# A nanobody at the surface of ribosomal protein uS8

The starting design was a nanobody modelled against small ribosomal subunit protein uS8 from the Parcubacteria group, with its three CDR loops and part of its framework facing the target.

Target sequence: MTDPIADMLTRIKNAYAVKKETVSVPYSKFKYALAQVLGKEGFVMEVERKGRGVKRTIAIKLNYVEGEPAVTNFKRISKPGQRTYSGYSEISKHRRGRGMAILSTPQGLLTDKEARKNKIGGEILCEIW

Starting nanobody: QVQLQESGGGLVQPGGSLRLSCAASGRIFSDYYMSWFRQAPGKEREFVAVAGWGNDITFYADSVQGRFTVSRDDAKNTVYLQMNSLKPEDTAVYYCAILSVYAASIDDAYWGQGTQVTVSS

In silico complex, binder last:
Amino acid sequence: MTDPIADMLTRIKNAYAVKKETVSVPYSKFKYALAQVLGKEGFVMEVERKGRGVKRTIAIKLNYVEGEPAVTNFKRISKPGQRTYSGYSEISKHRRGRGMAILSTPQGLLTDKEARKNKIGGEILCEIW
Amino acid sequence: QVQLQESGGGLVQPGGSLRLSCAASGRIFSDYYMSWFRQAPGKEREFVAVAGWGNDITFYADSVQGRFTVSRDDAKNTVYLQMNSLKPEDTAVYYCAILSVYAASIDDAYWGQGTQVTVSS
């Protein structure tokens, strides 16, 4: 079973490691939404859909602050073989100010702050710092 | 195309119990949440409970924790909500929803038509 979330995060991480300006991943509505969350939070800069039909891609412009990547690491938390769920009140607070988590919830894709505000738990997809 | 049908609503006195059911028909090709939401008159729809995919994982809104129990029977594509110790504040239309775990937003959910629960003397 392929893990398309892990694939996207790995492509971004590898692109940062070699100081690329952009990275491209195959399009899906879910991956596009996840990339947009990363852009909104400053972990990447621009996120655009490119191309048509089944060959669509997501073009992601990476964010460097004073020559350094905006992302230290991505951690894939919940995997197809071992899913990790959390209530909104149990999402770790010790990561505040140092990073964030992104969750899949019954209300869709949310950051840990949004999940807490909406009082809904879900599957922890990844952590970013 | 997925269709959802809720049942089990009705009128009950405070302290009573009801069990809601929601049967899904149609084919779903991905892992999905089976959830309950509710909407009281003049209020926004709010989350009640969710049964996660693959494991016996459940979450509840604070207002129903300890009183409500959600469960799912994947062989029947059915989610249940056992509601105990009902209070007038639980009065609402209850909706079931199915959402893929890979869905971007709630706009991609399949919703039932709703079933009325009224808790009154």
């Amino acid at each position: 079973m392929t893990d398309p979330i892990a694939d996207m995060l790995t492509r971004i991480k590898n692109a940062y490691a070699v100081k690329k300006e952009t990275v491209s991943v195959p399009y899906s509505k879910f991956k596009y939404a996840l990339a947009q969350v990363l852009g909104k939070e400053g972990f990447v800069m621009e996120v655009e859909r490119k191309g048509r039909g089944v060959k669509r891609t997501i073009a992601i412009k990476l964010n460097y602050v004073e020559g350094e990547p905006a992302v230290t690491n991505f951690k894939r938390i919940s995997k197809p073989g071992q899913r990790t769920y959390s209530g909104y009140s149990e999402i770790s607070k010790h990561r505040r100010g140092r990073g964030m988590a992104i969750l899949s919830t019954p209300q869709g894709l949310l950051t840990d702050k949004e999940a807490r505000k909406n009082k809904i738990g879900g599957e922890i997809l990844c952590e970013i710092w | 195309q997925v269709q959802l049908q809720e049942s089990g609503g009705g009128l009950v006195q405070p302290g009573g119990s009801l069990r809601l059911s929601c049967a899904a028909s149609g084919r779903i090709f991905s892992d999905y949440y089976m959830s309950w939401f509710r909407q009281a008159p003049g209020k926004e729809r709010e989350f009640v409970a969710v049964a996660g995919w693959g494991n016996d994982i459940t979450f509840y809104a604070d207002s129903v924790q300890g009183r409500f129990t959600v469960s799912r029977d994947d062989a029947k594509n059915t989610v249940y909500l056992q509601m105990n110790s009902l209070k007038p504040e639980d009065t609402a239309v209850y909706y079931c929803a199915i959402l893929s775990v890979y869905a971007a937003s709630i706009d991609d959910a399949y919703w039932g038509q709703g079933t009325q629960v009224t808790v009154s003397s």

Residues are numbered sequentially along each chain, without an antibody scheme. The binder's Tyr33, Phe37, Phe47, Val50 and Leu99 gathered around Pro106 in a target loop, while CDR3 hydrogen-bonded through its backbone to target Ser104, Gln107 and Leu109. CDR2 lay against target Tyr85 to Gly87, and binder Asp31 and Asp108 formed salt bridges with target Arg83 and Lys29, respectively.

Every structure here was computed, and each mutation's effect was inferred from prediction rather than measured.

## CDR3 and CDR1 around the target's Pro106 loop

We begin in CDR3, where a variant combining Ala104 to Gly with Ile106 to Ala was predicted to bind far more weakly than the start. The original residues had paired backbone to backbone with target Leu109 and Gln107, and Ile106 had also rested against Gln107. The variant could not be placed reliably. Added flexibility and lost packing may both have mattered.

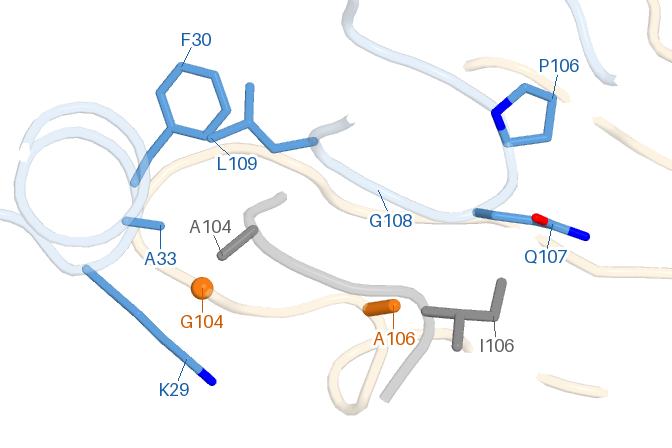
Ala104 to Gly and Ile106 to Ala on the earlier pose, with old side chains gray, new ones orange and target residues, including Gln107 and Leu109, blue. Here and below, any dashes link polar atoms that lie close in one sampled model; a bond that most other predictions lack is treated as absent in the text.

In CDR1, Tyr33 to Ile sharply decreased predicted affinity. The tyrosine had lain along target Ser104, Thr105 and Pro106 while hydrogen-bonding to Ser104. Isoleucine is shorter and its side chain cannot hydrogen-bond, which may be why no dependable pose emerged.

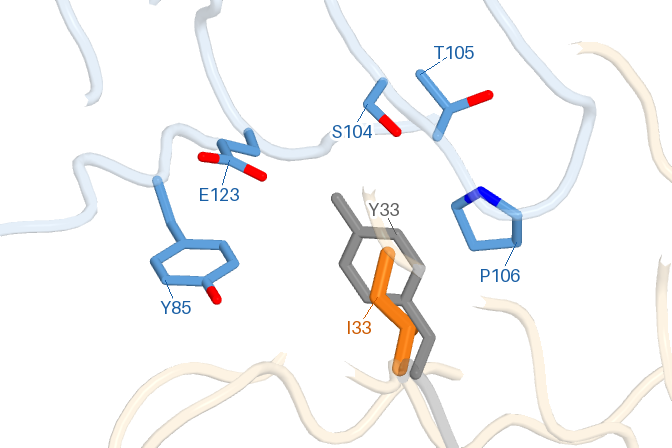
Tyr33 to Ile beside target Ser104, Thr105 and Pro106.

Asp31 to Glu, also in CDR1, left predicted affinity essentially unchanged. Either acid formed the salt bridge with target Arg83, so the extra methylene apparently mattered little. The start remained the running best.

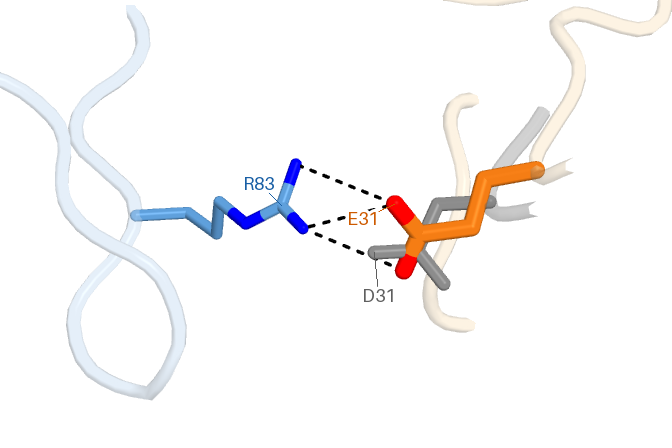
Asp31 to Glu with target Arg83.

Pairing Tyr33 to Gln with Ile106 to Asn was computed to be strongly unfavorable. An aromatic ring and a hydrophobic side chain, both seated on the target's Ser104 to Gln107 stretch, gave way to polar amides, and the binding geometry became uncertain. Either loss could have been responsible.

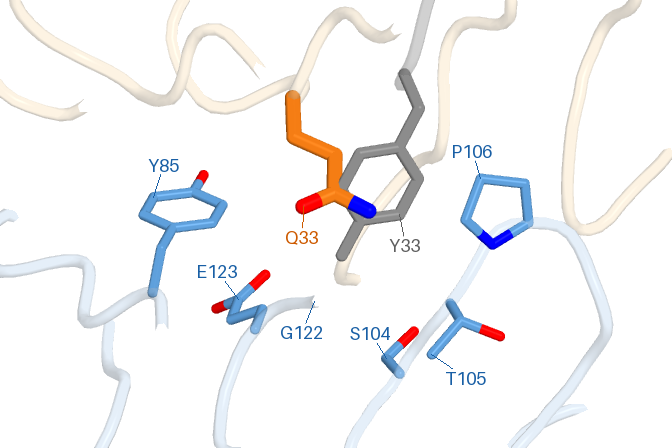
Tyr33 to Gln near target Tyr85, Ser104 and Pro106.

With Tyr33 to Trp, the nanobody was predicted to bind more tightly. Tryptophan kept the packing on target Ser104, Thr105 and Pro106 and a hydrogen bond to Ser104, while its backbone partner shifted from Ser104 to Thr105. It also reached target Tyr85 and Gly122, suggesting that the broader indole filled this site more fully. This variant became the running best.

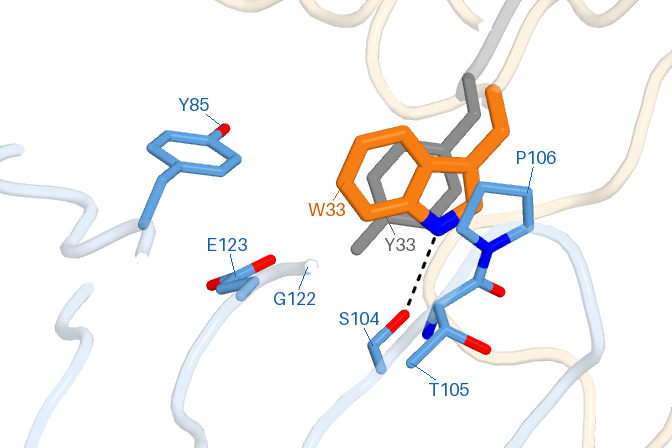
Tyr33 to Trp among target Tyr85, Ser104, Thr105, Pro106 and Gly122.

## The patch around target Arg83 and Glu123

On that background, Asp31 to Glu together with Tyr102 to Arg increased predicted affinity. Binder Glu31 preserved the bridge to target Arg83. In the running best, binder Tyr102 had touched target Phe30 and hydrogen-bonded to Arg83; the arginine lay against target Ile5 and Phe30 and formed a salt bridge with Glu123.

Arginine's greasy stem and charged tip plausibly suited this mixed surface, despite the nearby positive charges of target Arg76 and Arg83. The earlier neutral result for Glu31 pointed toward Arg102, though that mutation was never tried alone. Both were carried forward with Trp33 as the running best.

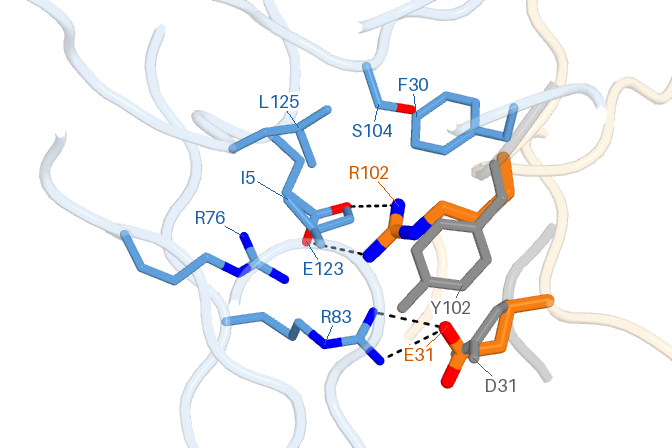
Tyr102 to Arg and Asp31 to Glu with target Ile5, Phe30, Arg76, Arg83 and Glu123.

## CDR2 against the target's glycines

Moving to CDR2, Phe59 to Val was computed to be highly unfavorable. The phenyl ring had covered target Ser86, Gly87, Gly121 and Gly122, whereas valine reached only Gly121. Glycines expose their backbone to a flat ring, and a short, branched side chain probably could not cover that surface. New packing between binder Asp62 and target Tyr88 did not compensate.

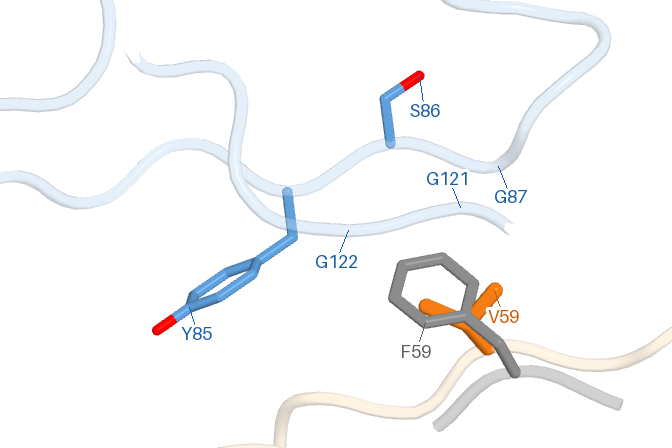
Phe59 to Val facing target Ser86, Gly87, Gly121 and Gly122.

A variant carrying Ile57 to Leu and Phe59 to Tyr was predicted to bind much more weakly. Leucine still met target Tyr85, as isoleucine had. Tyrosine retained target Gly87 and Gly121 but lost Ser86 and Gly122. Its hydroxyl may have displaced the ring, although the altered branching at binder position 57 could also have contributed.

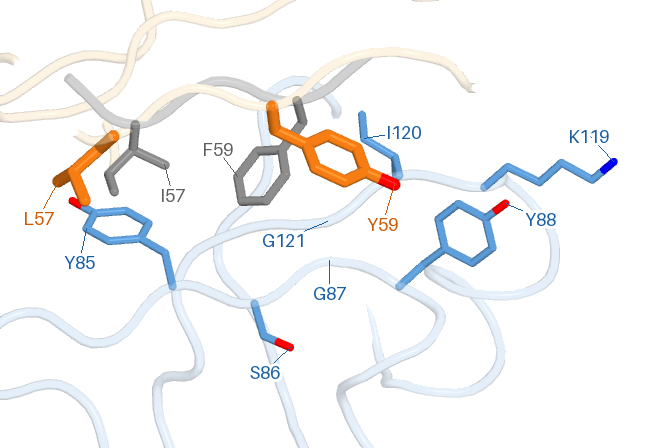
Phe59 to Tyr and Ile57 to Leu near target Tyr85, Ser86, Gly87 and Gly121.

## CDR3 along target Ser104 to Leu109

Predicted affinity decreased steeply with Ile106 to Gln. The isoleucine had both packed against target Gln107 and paired with its backbone, and the variant had no trustworthy pose. Glutamine can make the same backbone bond in principle, so the branched, hydrophobic side chain probably helped hold this segment in place.

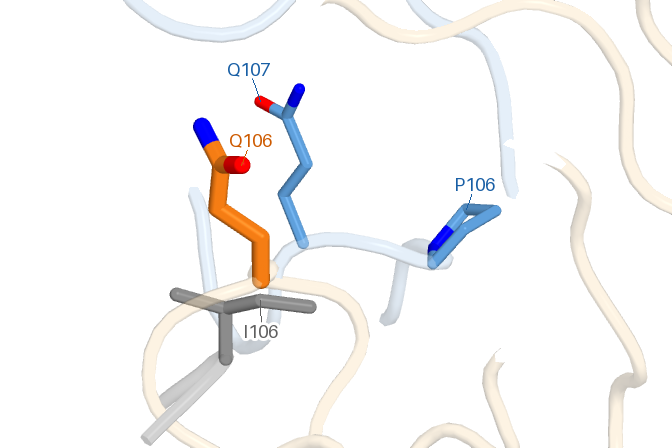
Ile106 to Gln, overlaid on the earlier pose, beside target Pro106 and Gln107.

Val101 to Phe with Ala103 to Asp gave a nanobody predicted to bind far more weakly. The valine's backbone had hydrogen-bonded to target Ser104, while the alanine had only grazed target Phe30, Gly108 and Leu109. The new arrangement was too uncertain to read. Crowding by the ring and an acid near hydrophobic groups were both possible causes.

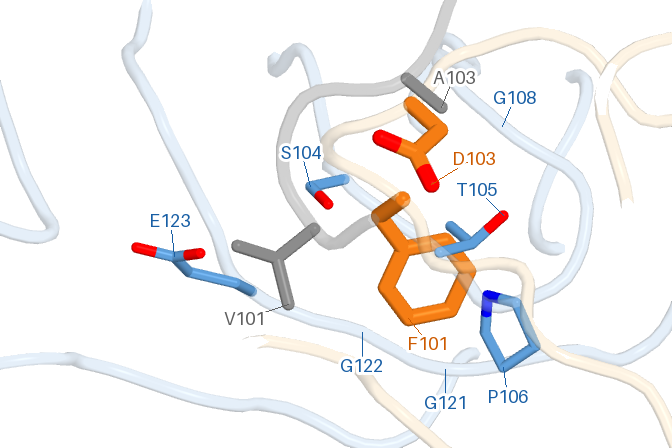
Val101 to Phe and Ala103 to Asp on the earlier pose, with target Ser104, Pro106 and Gly108.

## CDR1 and CDR2 near target Tyr85

Tyr32 to Ala, combined with the reversion Trp33 to Tyr, was computed to be very unfavorable. Binder Tyr33 resumed its original contacts, giving up target Tyr85 and Gly122, and binder Phe59 also lost Gly122. Binder position 32 had no consistent target contact before or after. Since this loss exceeded the earlier gain from tryptophan, Tyr32 may have supported the shape of CDR1.

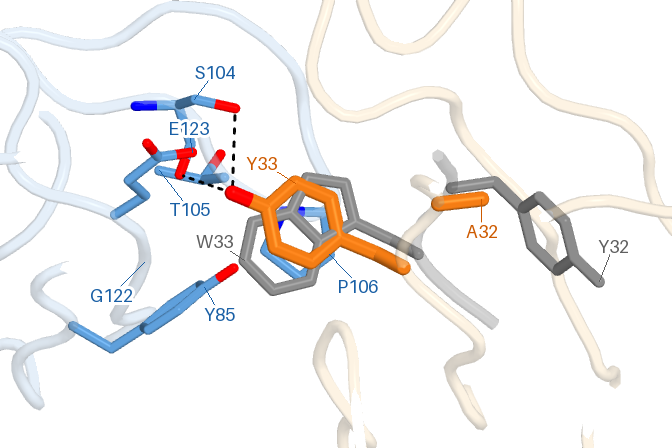
Trp33 to Tyr and Tyr32 to Ala with target Tyr85, Ser104, Pro106 and Gly122.

Together, Ser35 to Ala and Ile57 to Glu greatly decreased predicted affinity. The serine had only brushed target Pro106, while the isoleucine had leaned on target Tyr85. No reliable complex was obtained. Replacing hydrophobic packing with a charge could have been costly, but the two mutations were not separated.

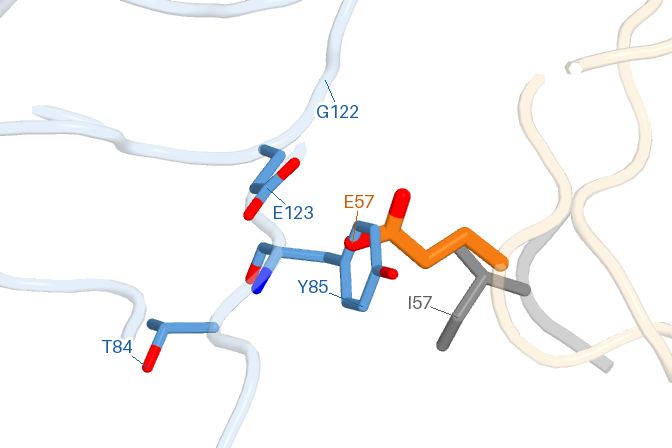
Ile57 to Glu, placed on the earlier pose, near target Thr84, Tyr85 and Glu123.

## CDR3 side chains and the CDR2 face

The Ser105 to Val variant was predicted to bind more weakly. Both residues made only glancing contact with target Gln107 and Gly108, so the contacts did not explain the difference.

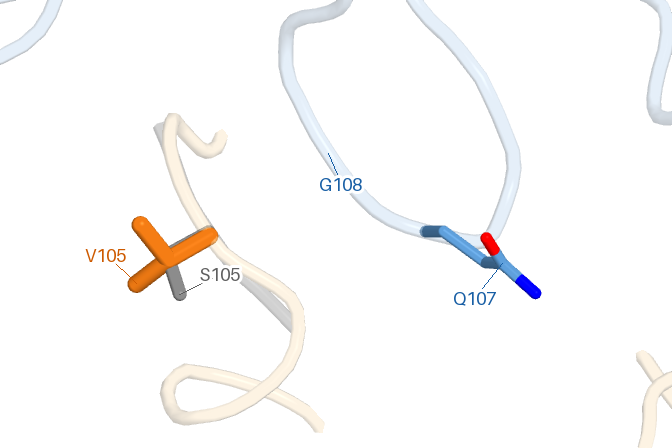
Ser105 to Val beside target Gln107 and Gly108.

Arg102 to Pro brought a large decrease in predicted affinity. It removed the side chain that had rested on target Ile5 and Phe30 and paired with Glu123, and the nanobody's placement became doubtful. Proline also restricts the backbone, so it may have distorted CDR3.

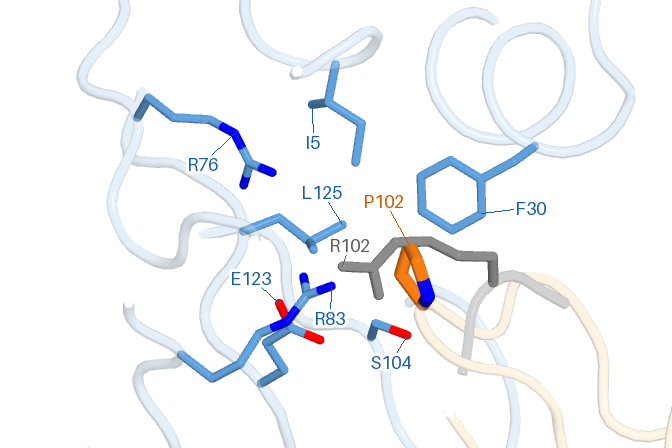
Arg102 to Pro with target Ile5, Phe30 and Glu123.

The combination of Phe59 to Val and Asp108 to Val was computed to be strongly unfavorable. It took away both the ring over the target's glycines and the acid paired with target Lys29, leaving no credible pose. Val59 had already been very unfavorable alone, so the salt bridge's own contribution remained unclear.

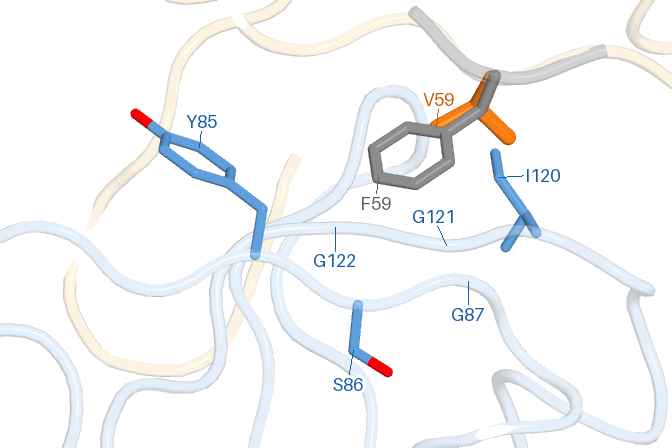
Phe59 to Val, superimposed on the earlier pose, with target Ser86, Gly87, Gly121 and Gly122.

## The whole interface

The best design overall carried Asp31 to Glu, Tyr33 to Trp and Tyr102 to Arg. It was predicted to bind far more tightly than the start, with a confidently modelled interface.

Final nanobody: QVQLQESGGGLVQPGGSLRLSCAASGRIFSEYWMSWFRQAPGKEREFVAVAGWGNDITFYADSVQGRFTVSRDDAKNTVYLQMNSLKPEDTAVYYCAILSVRAASIDDAYWGQGTQVTVSS

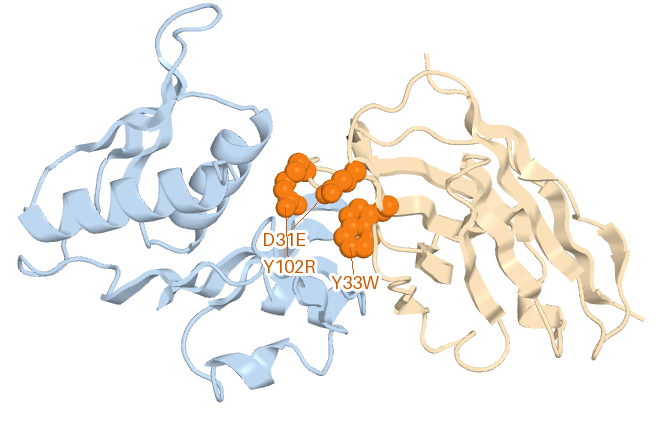
The final complex, with the target pale blue, the binder pale orange and the changed side chains Glu31, Trp33 and Arg102 as orange spheres.

So what did this target want from a binder? The predictions favored a large, hydrogen-bonding aromatic at binder position 33, with tryptophan the best of those tried, amid hydrophobic neighbors around target Pro106. They favored phenylalanine at binder position 59 over the target's glycines, and a CDR3 whose backbone paired with the target loop, with isoleucine at binder position 106.

Among charged residues, they appeared to favor arginine at binder position 102, where it could pack and also reach target Glu123, and they accepted either acid at binder position 31. Binder Tyr32, Ser35, Ile57, Val101, Ala103, Ala104 and Asp108 were changed only in pairs, so the case for keeping each was less direct.

The predictions argued against smaller, nonaromatic side chains at binder positions 33 and 59 and, within CDR3, against proline at 102, valine at 105 or a polar amide at 106.